# Designing a minibinder against a bacterial PIN-family toxin

The binder covers a largely helical surface of the target, a putative PIN-family toxin component of a bacterial toxin-antitoxin system. That surface has a hydrophobic patch bordered by polar loops and acidic side chains.

Target sequence: MKVKILQIIIDTNVLISALRSQFGTSFRLLSLIGDSRFQTNLSVALVLEYEDVSKRPALNLQLTHQEIDDVLDFLCQTASLREIFYLWRPTLRDPKDDFVLELAVESNCDYIVTFNTKDFAEAEKFGIKAIKPNELLQIIGEIK

Starting binder, 74 residues: DEVEELLEEFERFASRNFPDSAKRDFVRIFRKAVRSGDVDEAKERVHELADKYPIPINLIVFNFLHELRAILER

Predicted complex (target, then binder):
């Protein structure tokens, strides 16, 4: 029968959560990247945000830039990279969320994995649902 | 053969990116997992070392172990 590989986008706050604690669902989700049950999608804009946010001193992650770069390189090697050709019609009121939604539409994603699910409520009109990391783990059968 | 390719990939990544102690610890764990096929044991050994190393190193090691399990279960 058909096997569906869930197309997802990992929002930056989920990456930051994974880098802050290895005991949470964000870390567990990121440790599963490459799994055949889901495929991550990235754009240049999202990768640039990952780098910018993860390297902010105010977050106090206590990680070197090289340690962060190693994770970013890994994420880029495993993701489907998408070019975004449509840029002049913003869909969301918060400009920092527009490029995540644009990527989700371009990738025909099933889920945006984020802690800020309310910020992406408008994604449902494109068939895209915003969910938290534990919800994705439940959907793929990794946890109860 | 896929297992040997994964081991070589892990060893190259560790040599390039890990400090020497992390390389020694995690390459030993990974090689034992390859020989025994016991990925769960390897995960337990990584958990025991988790506080010794930065989260990014642990994340990458767990990811390689997950890939090893996927290959072994084919």
């Amino acid at each position: 029968m058909k096997v569906k590989i869930l197309q997802i986008i990992i929002d930056t706050n989920v990456l930051i959560s994974a880098l802050r604690s290895q005991f949470g669902t964000s870390f567990r989700l990121l440790s599963l990247i490459g799994d055949s049950r889901f495929q991550t999608n990235l754009s240049v804009a999202l990768v640039l945000e990952y780098e910018d946010v993860s390297k902010r001193p105010a977050l106090n992650l206590q990680l070197t830039h090289q340690e962060i770069d190693d994770v970013l390189d890994f994420l880029c090697q495993t993701a489907s990279l998408r070019e975004i050709f449509y840029l002049w019609r913003p869909t969301l009121r918060d400009p920092k969320d527009d490029f995540v939604l644009e990527l989700a539409v371009e990738s025909n994603c099933d889920y945006i994995v984020t802690f800020n699910t309310k910020d992406f409520a408008e994604a449902e009109k494109f068939g895209i649902k915003a969910i938290k990391p534990n919800e994705l783990l439940q959907i793929i059968g990794e946890i109860k | 053969d896929e297992v040997e390719e994964l081991l070589e990939e892990f060893e190259r990544f560790a040599s390039r990116n890990f400090p020497d102690s992390a390389k020694r610890d995690f390459v030993r764990i990974f090689r034992k997992a390859v020989r025994s096929g016991d990925v769960d044991e390897a995960k337990e050994r990584v958990h025991e070392l988790a506080d010794k190393y930065p989260i990014p190193i642990n994340l990458i090691v767990f990811n390689f172990l997950h890939e090893l399990r996927a290959i072994l279960e084919r």

All structures here are computed, and each effect on binding is a judgment from the modelled interface rather than a measurement.

At the start, the binder's fourth helix makes most of the contacts, with Ile55, Pro56, Leu59 and Phe62 facing a patch that includes the target's Leu19, Phe27, Leu30 and Val71. Each candidate adds one substitution to the reference, meaning the best design so far. Substitutions always refer to the binder.

## The fourth helix and the loops beside it

When L59I is introduced into the reference, predicted binding declines. The binder's Leu59 rests against the target's Phe27, Leu30, Ser31 and Val71, whereas the isoleucine candidate cannot be placed reliably. Isoleucine is just as hydrophobic but branches closer to the backbone, so shape probably matters here.

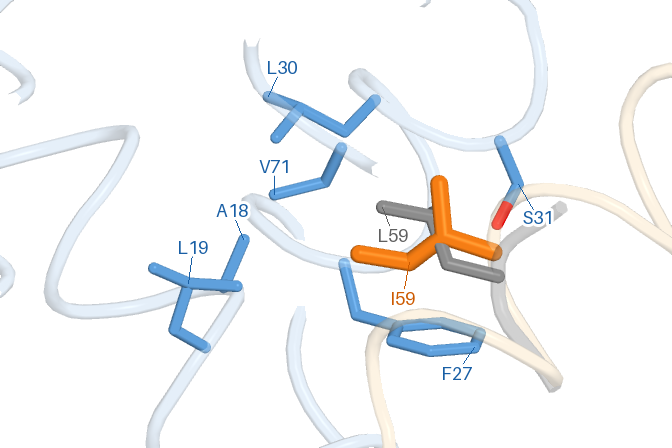
L59I near the target's Phe27, Leu30, Ser31 and Val71, with the old side chain gray, the new one orange and target residues blue. The close-ups each come from a single predicted structure, whose polar contacts are dashed; a bond that most other predictions lack is treated as absent in the text.

With H66N, the binder's modelled hold on the target tightens. Its His66 contacts the target's Leu32 and hydrogen-bonds to Asp35. Asparagine keeps Leu32, adds Gly34 and bonds instead to the backbone of Ser31 and Ile33, which a compact amide seems well suited to reach. Elsewhere, the binder's Phe62 gains contact with the target's Ser31, while the binder's Asn63 loses its bond to that serine and its Asn17 eases off the target's Asp70. H66N is carried forward.

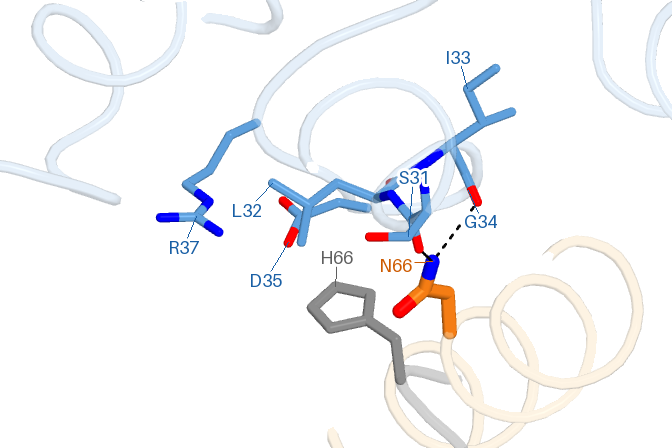
H66N beside the target's Ser31, Leu32, Ile33, Gly34 and Asp35.

The binder bearing D51E is predicted to fall far short of the reference. Its Asp51, on the third helix, hydrogen-bonds to the target's Gln22, but glutamate leaves the binding geometry uncertain. The charge is the same, so the extra length may be the problem.

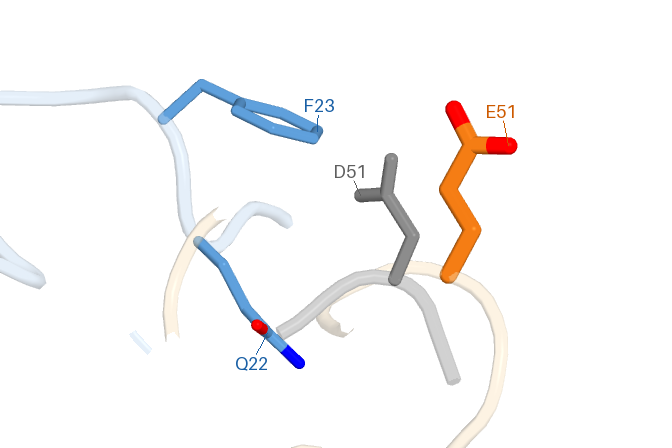
D51E next to the target's Gln22 and Phe23.

Against the reference, N63D sharply lowers predicted affinity. The binder's Asn63 bonds to the backbone of the target's Ile33 and lies against Phe74; with aspartate, no dependable complex emerges. The likely reason is that aspartate cannot donate a side-chain hydrogen bond and puts a charge beside an aromatic ring.

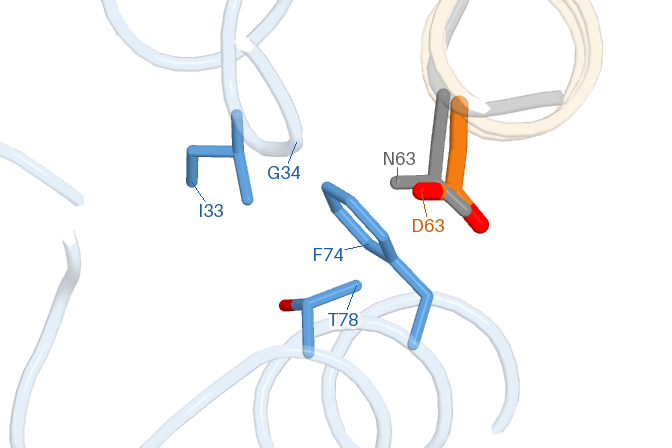
N63D near the target's Ile33 and Phe74.

When L59H goes into the reference, computed binding declines steeply. The binder's leucine now sits against the target's Phe27, Leu30 and Ser31, and histidine gives no trustworthy arrangement. A flat, polar ring is presumably a poor match for this greasy spot.

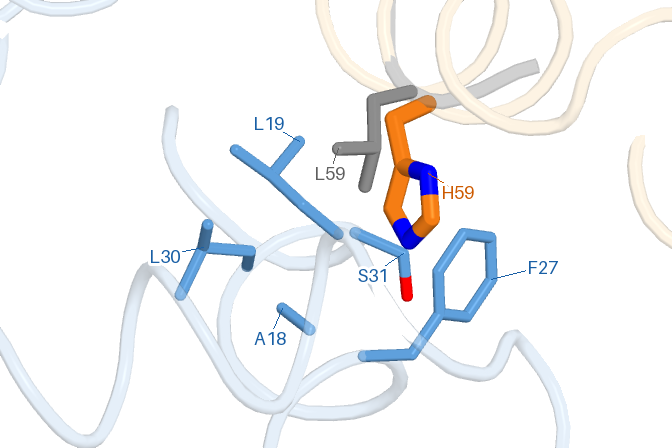
L59H laid onto the earlier design's pose, near the target's Phe27, Leu30 and Ser31.

With L59E, the predicted hold loosens greatly. The same leucine contacts are at stake, and again the binder finds no settled position. Burying a carboxylate by the target's Phe27 and Leu30 would strip away its water with little in return.

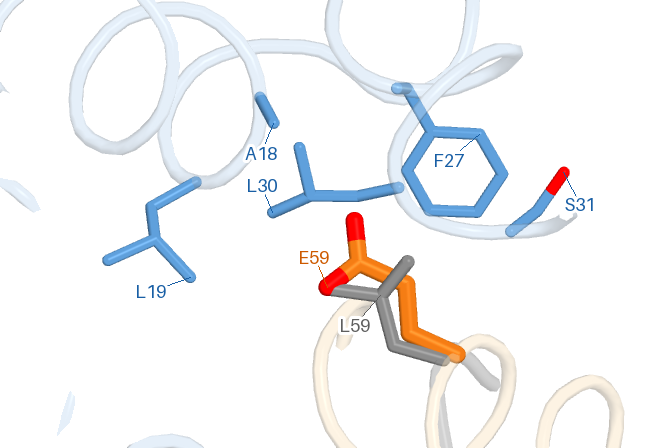
L59E laid onto the earlier design's pose, with the target's Leu19, Phe27, Leu30 and Ser31.

## The third and first helices

The binder bearing H47F outperforms the reference in the predictions. Its His47, on the third helix, makes no consistent contact with the target, and phenylalanine only grazes the target's Gln22. So little contact does not explain the gain. H47F joins H66N in the reference.

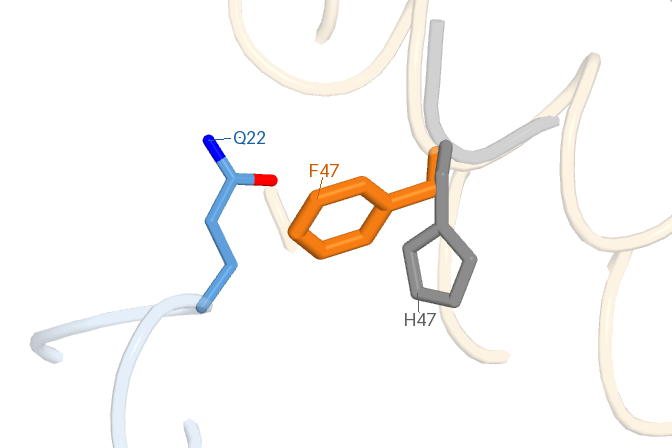
H47F and the target's Gln22.

Relative to that reference, E9M keeps expected affinity at about baseline. Neither glutamate nor methionine at this first-helix position engages the target steadily, which fits the neutral result. The binder keeps Glu9.

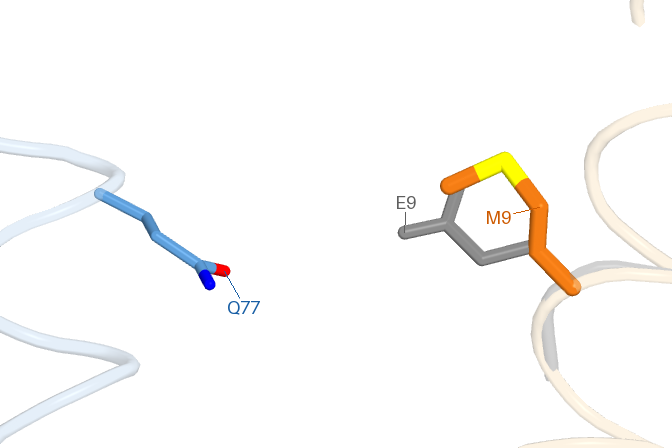
E9M shown with the target's Gln77.

When D51L is introduced, predicted binding drops sharply. By now the binder's Asp51 only brushes the target's Gln22 and Phe23, yet the leucine candidate cannot be docked with confidence. Together with D51E, this suggests a need for a short polar side chain, although such light contacts do not account for the size of the loss.

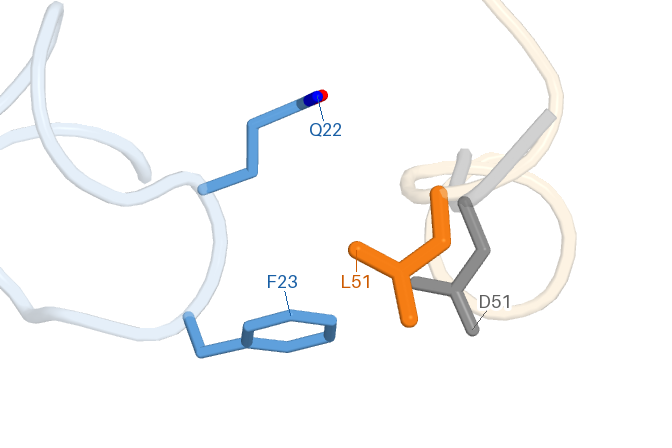
D51L beside the target's Gln22 and Phe23.

## Around the target's Glu67 and Asp70

With P56V, the modelled hold becomes much looser. The binder's Pro56, near the start of the fourth helix, nestles against the target's Leu63, Glu67 and Val71. Valine yields no reliable placement, perhaps because its branched side chain fits badly in that first turn.

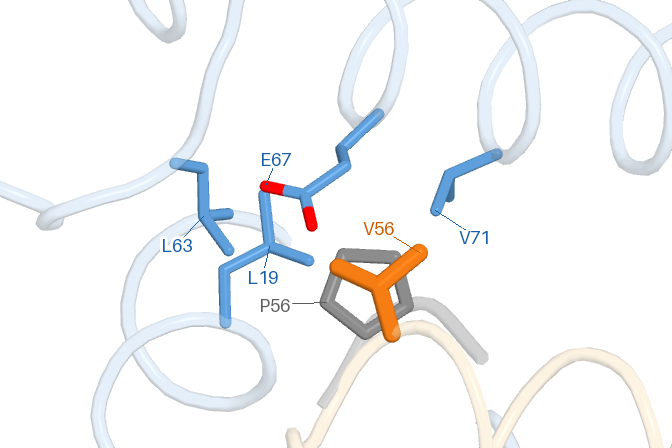
P56V among the target's Leu63, Glu67 and Val71.

The binder bearing P56R is predicted to perform much like the reference. Arginine trades proline's contacts for packing and a salt bridge with the target's Asp70. The binder's Phe47 and Leu59 pick up the target's Phe27 and Phe74, respectively, while its Pro54, Ile55 and Leu59 let go of the target's Glu67, Ser21 and Ser31. Gains and losses appear to cancel, so proline is not indispensable, but it stays in the reference.

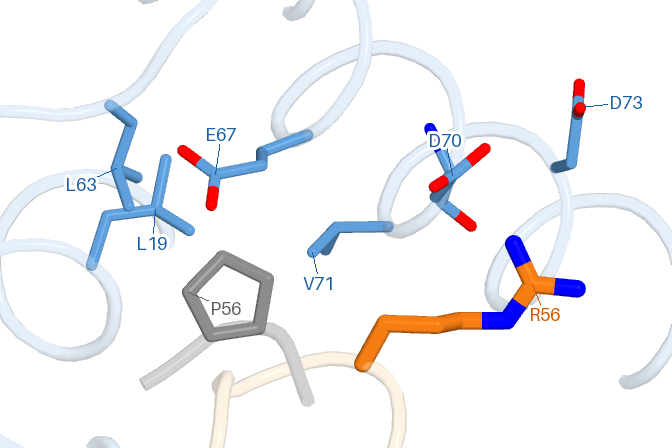
P56R with the target's Leu63, Glu67, Asp70 and Val71.

Compared with the reference, N17Y greatly lowers computed affinity. The binder's Asn17, on the first helix, only skims the target's Asp70, while tyrosine lies against it. Fuller contact does not help here, and the contacts offer no clear reason for the drop.

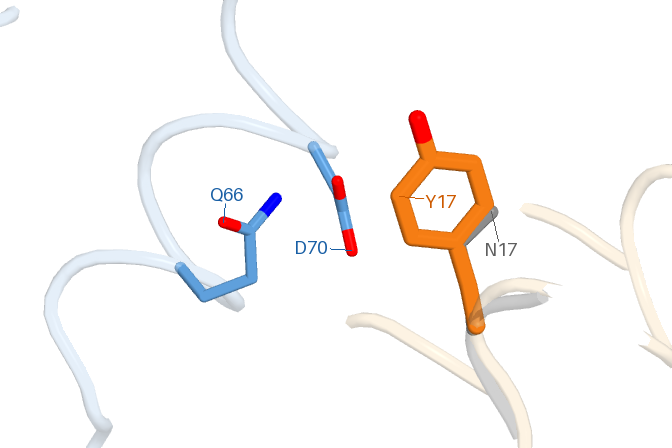
N17Y near the target's Gln66 and Asp70.

## Around the target's Phe27 and Ser31

When L59V enters the reference, predicted binding declines heavily. Leucine's fit against the target's Phe27, Leu30 and Ser31 gives way to an uncertain complex, and valine is probably too short to fill the space. Taken with isoleucine, histidine and glutamate, this suggests that the site needs both leucine's shape and its nonpolar character.

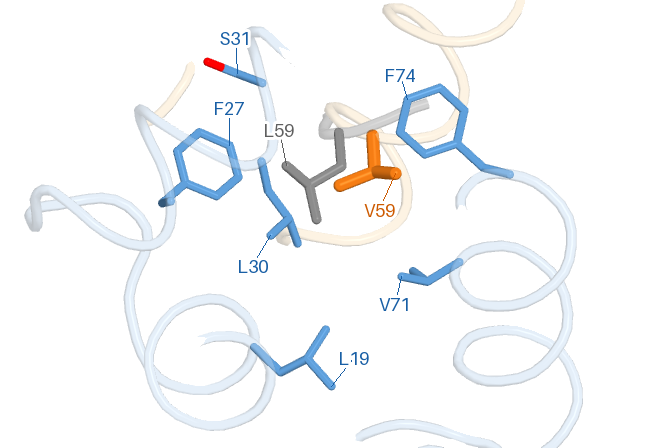
L59V facing the target's Phe27, Leu30, Ser31 and Phe74.

With F62W, the expected hold loosens markedly. The binder's Phe62 touches the target's Phe27 and Ser31, but tryptophan keeps only Phe27. One turn along, the binder's Asn66 loses its bond to the backbone of the target's Ile33 and its contact with Gly34. The larger ring may be nudging the helix away from that loop.

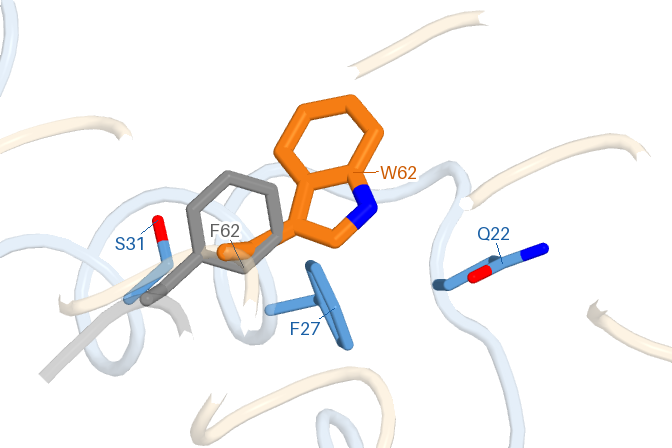
F62W by the target's Phe27 and Ser31.

The binder bearing I55K is computed to underperform the reference by a wide margin. Its Ile55 spans the target's Leu19, Arg20, Ser21, Gln22 and Phe27, whereas lysine leaves no convincing bound arrangement. A flexible, charged chain likely fits poorly among these hydrophobic groups, especially near the target's Arg20.

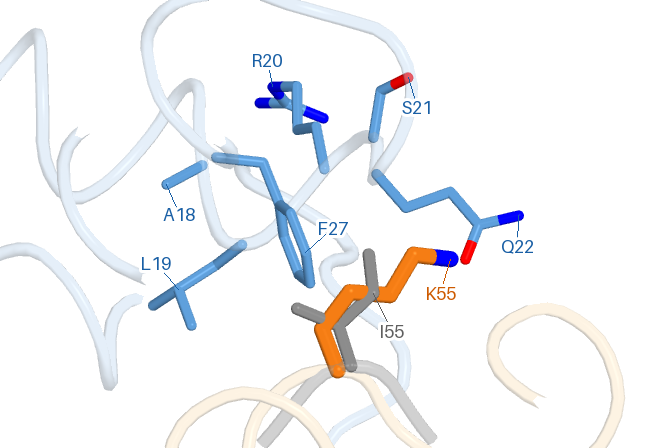
I55K surrounded by the target's Leu19, Arg20, Ser21, Gln22 and Phe27.

With the reference as the baseline, K43R raises predicted affinity substantially. The binder's Lys43, on the third helix, makes only glancing contact with the target's Leu32. Arginine lies against Ser31 and Leu32 and hydrogen-bonds to both the side chain and backbone of Ser31. Its guanidinium group offers several donors, which seems to outweigh the like charge of the target's nearby Arg28.

The neighbours shift too. The binder's Phe47 now rests on the target's Phe27 and Arg28. The binder's Ile55 leaves the target's Ser21 and Phe27 and takes over the contact with the target's Leu63 from the binder's Pro56. K43R is kept.

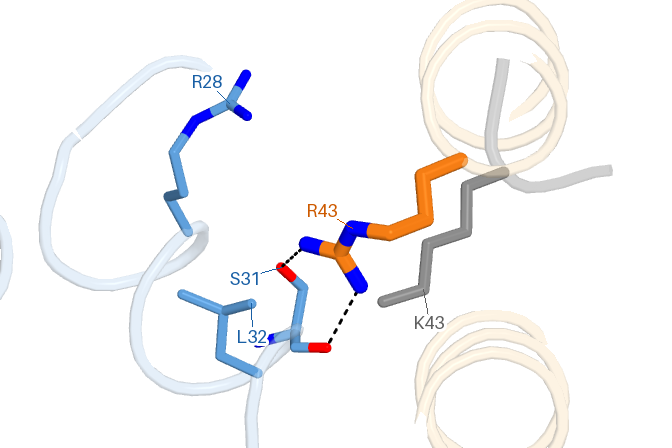
K43R beside the target's Arg28, Ser31 and Leu32.

## The complete interface

The best design is K43R+H47F+H66N. It is predicted to bind far better than the starting binder, and its interface is modelled with confidence.

Final sequence: DEVEELLEEFERFASRNFPDSAKRDFVRIFRKAVRSGDVDEARERVFELADKYPIPINLIVFNFLNELRAILER

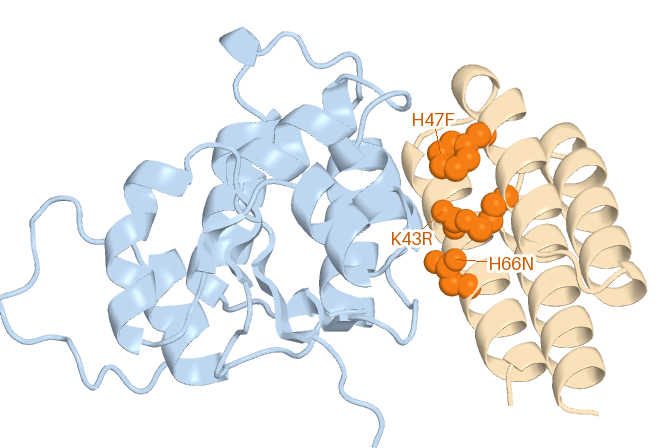
The final complex, with the target pale blue, the binder pale orange and the side chains that differ from the start as orange spheres.

The predictions favor a closely fitted hydrophobic core on the binder: Ile55 against the target's Leu19, Leu59 against Phe27, Leu30, Val71 and Phe74, and Phe62 and Phe47 against Phe27. At binder position 56, proline works, and arginine reaching the target's Asp70 does about as well.

Around that core, they favor hydrogen-bond donors aimed at the target's Ser31 to Ile33 stretch, especially its backbone, supplied by the binder's Arg43, Asn63 and Asn66. The final model also has the binder's Asn58 and Ala50 backbone bonding to the target's Gln22, and its Glu44 and Arg69 forming salt bridges with the target's Arg28 and Asp35, though no candidate tests these positions.

On the binder, the predictions argue against lysine at 55, aspartate at 63, valine at 56, larger rings at 17 or 62, and replacing Asp51 or Leu59. Even conservative swaps at those last two positions are predicted to weaken binding, so match length and shape as carefully as chemistry.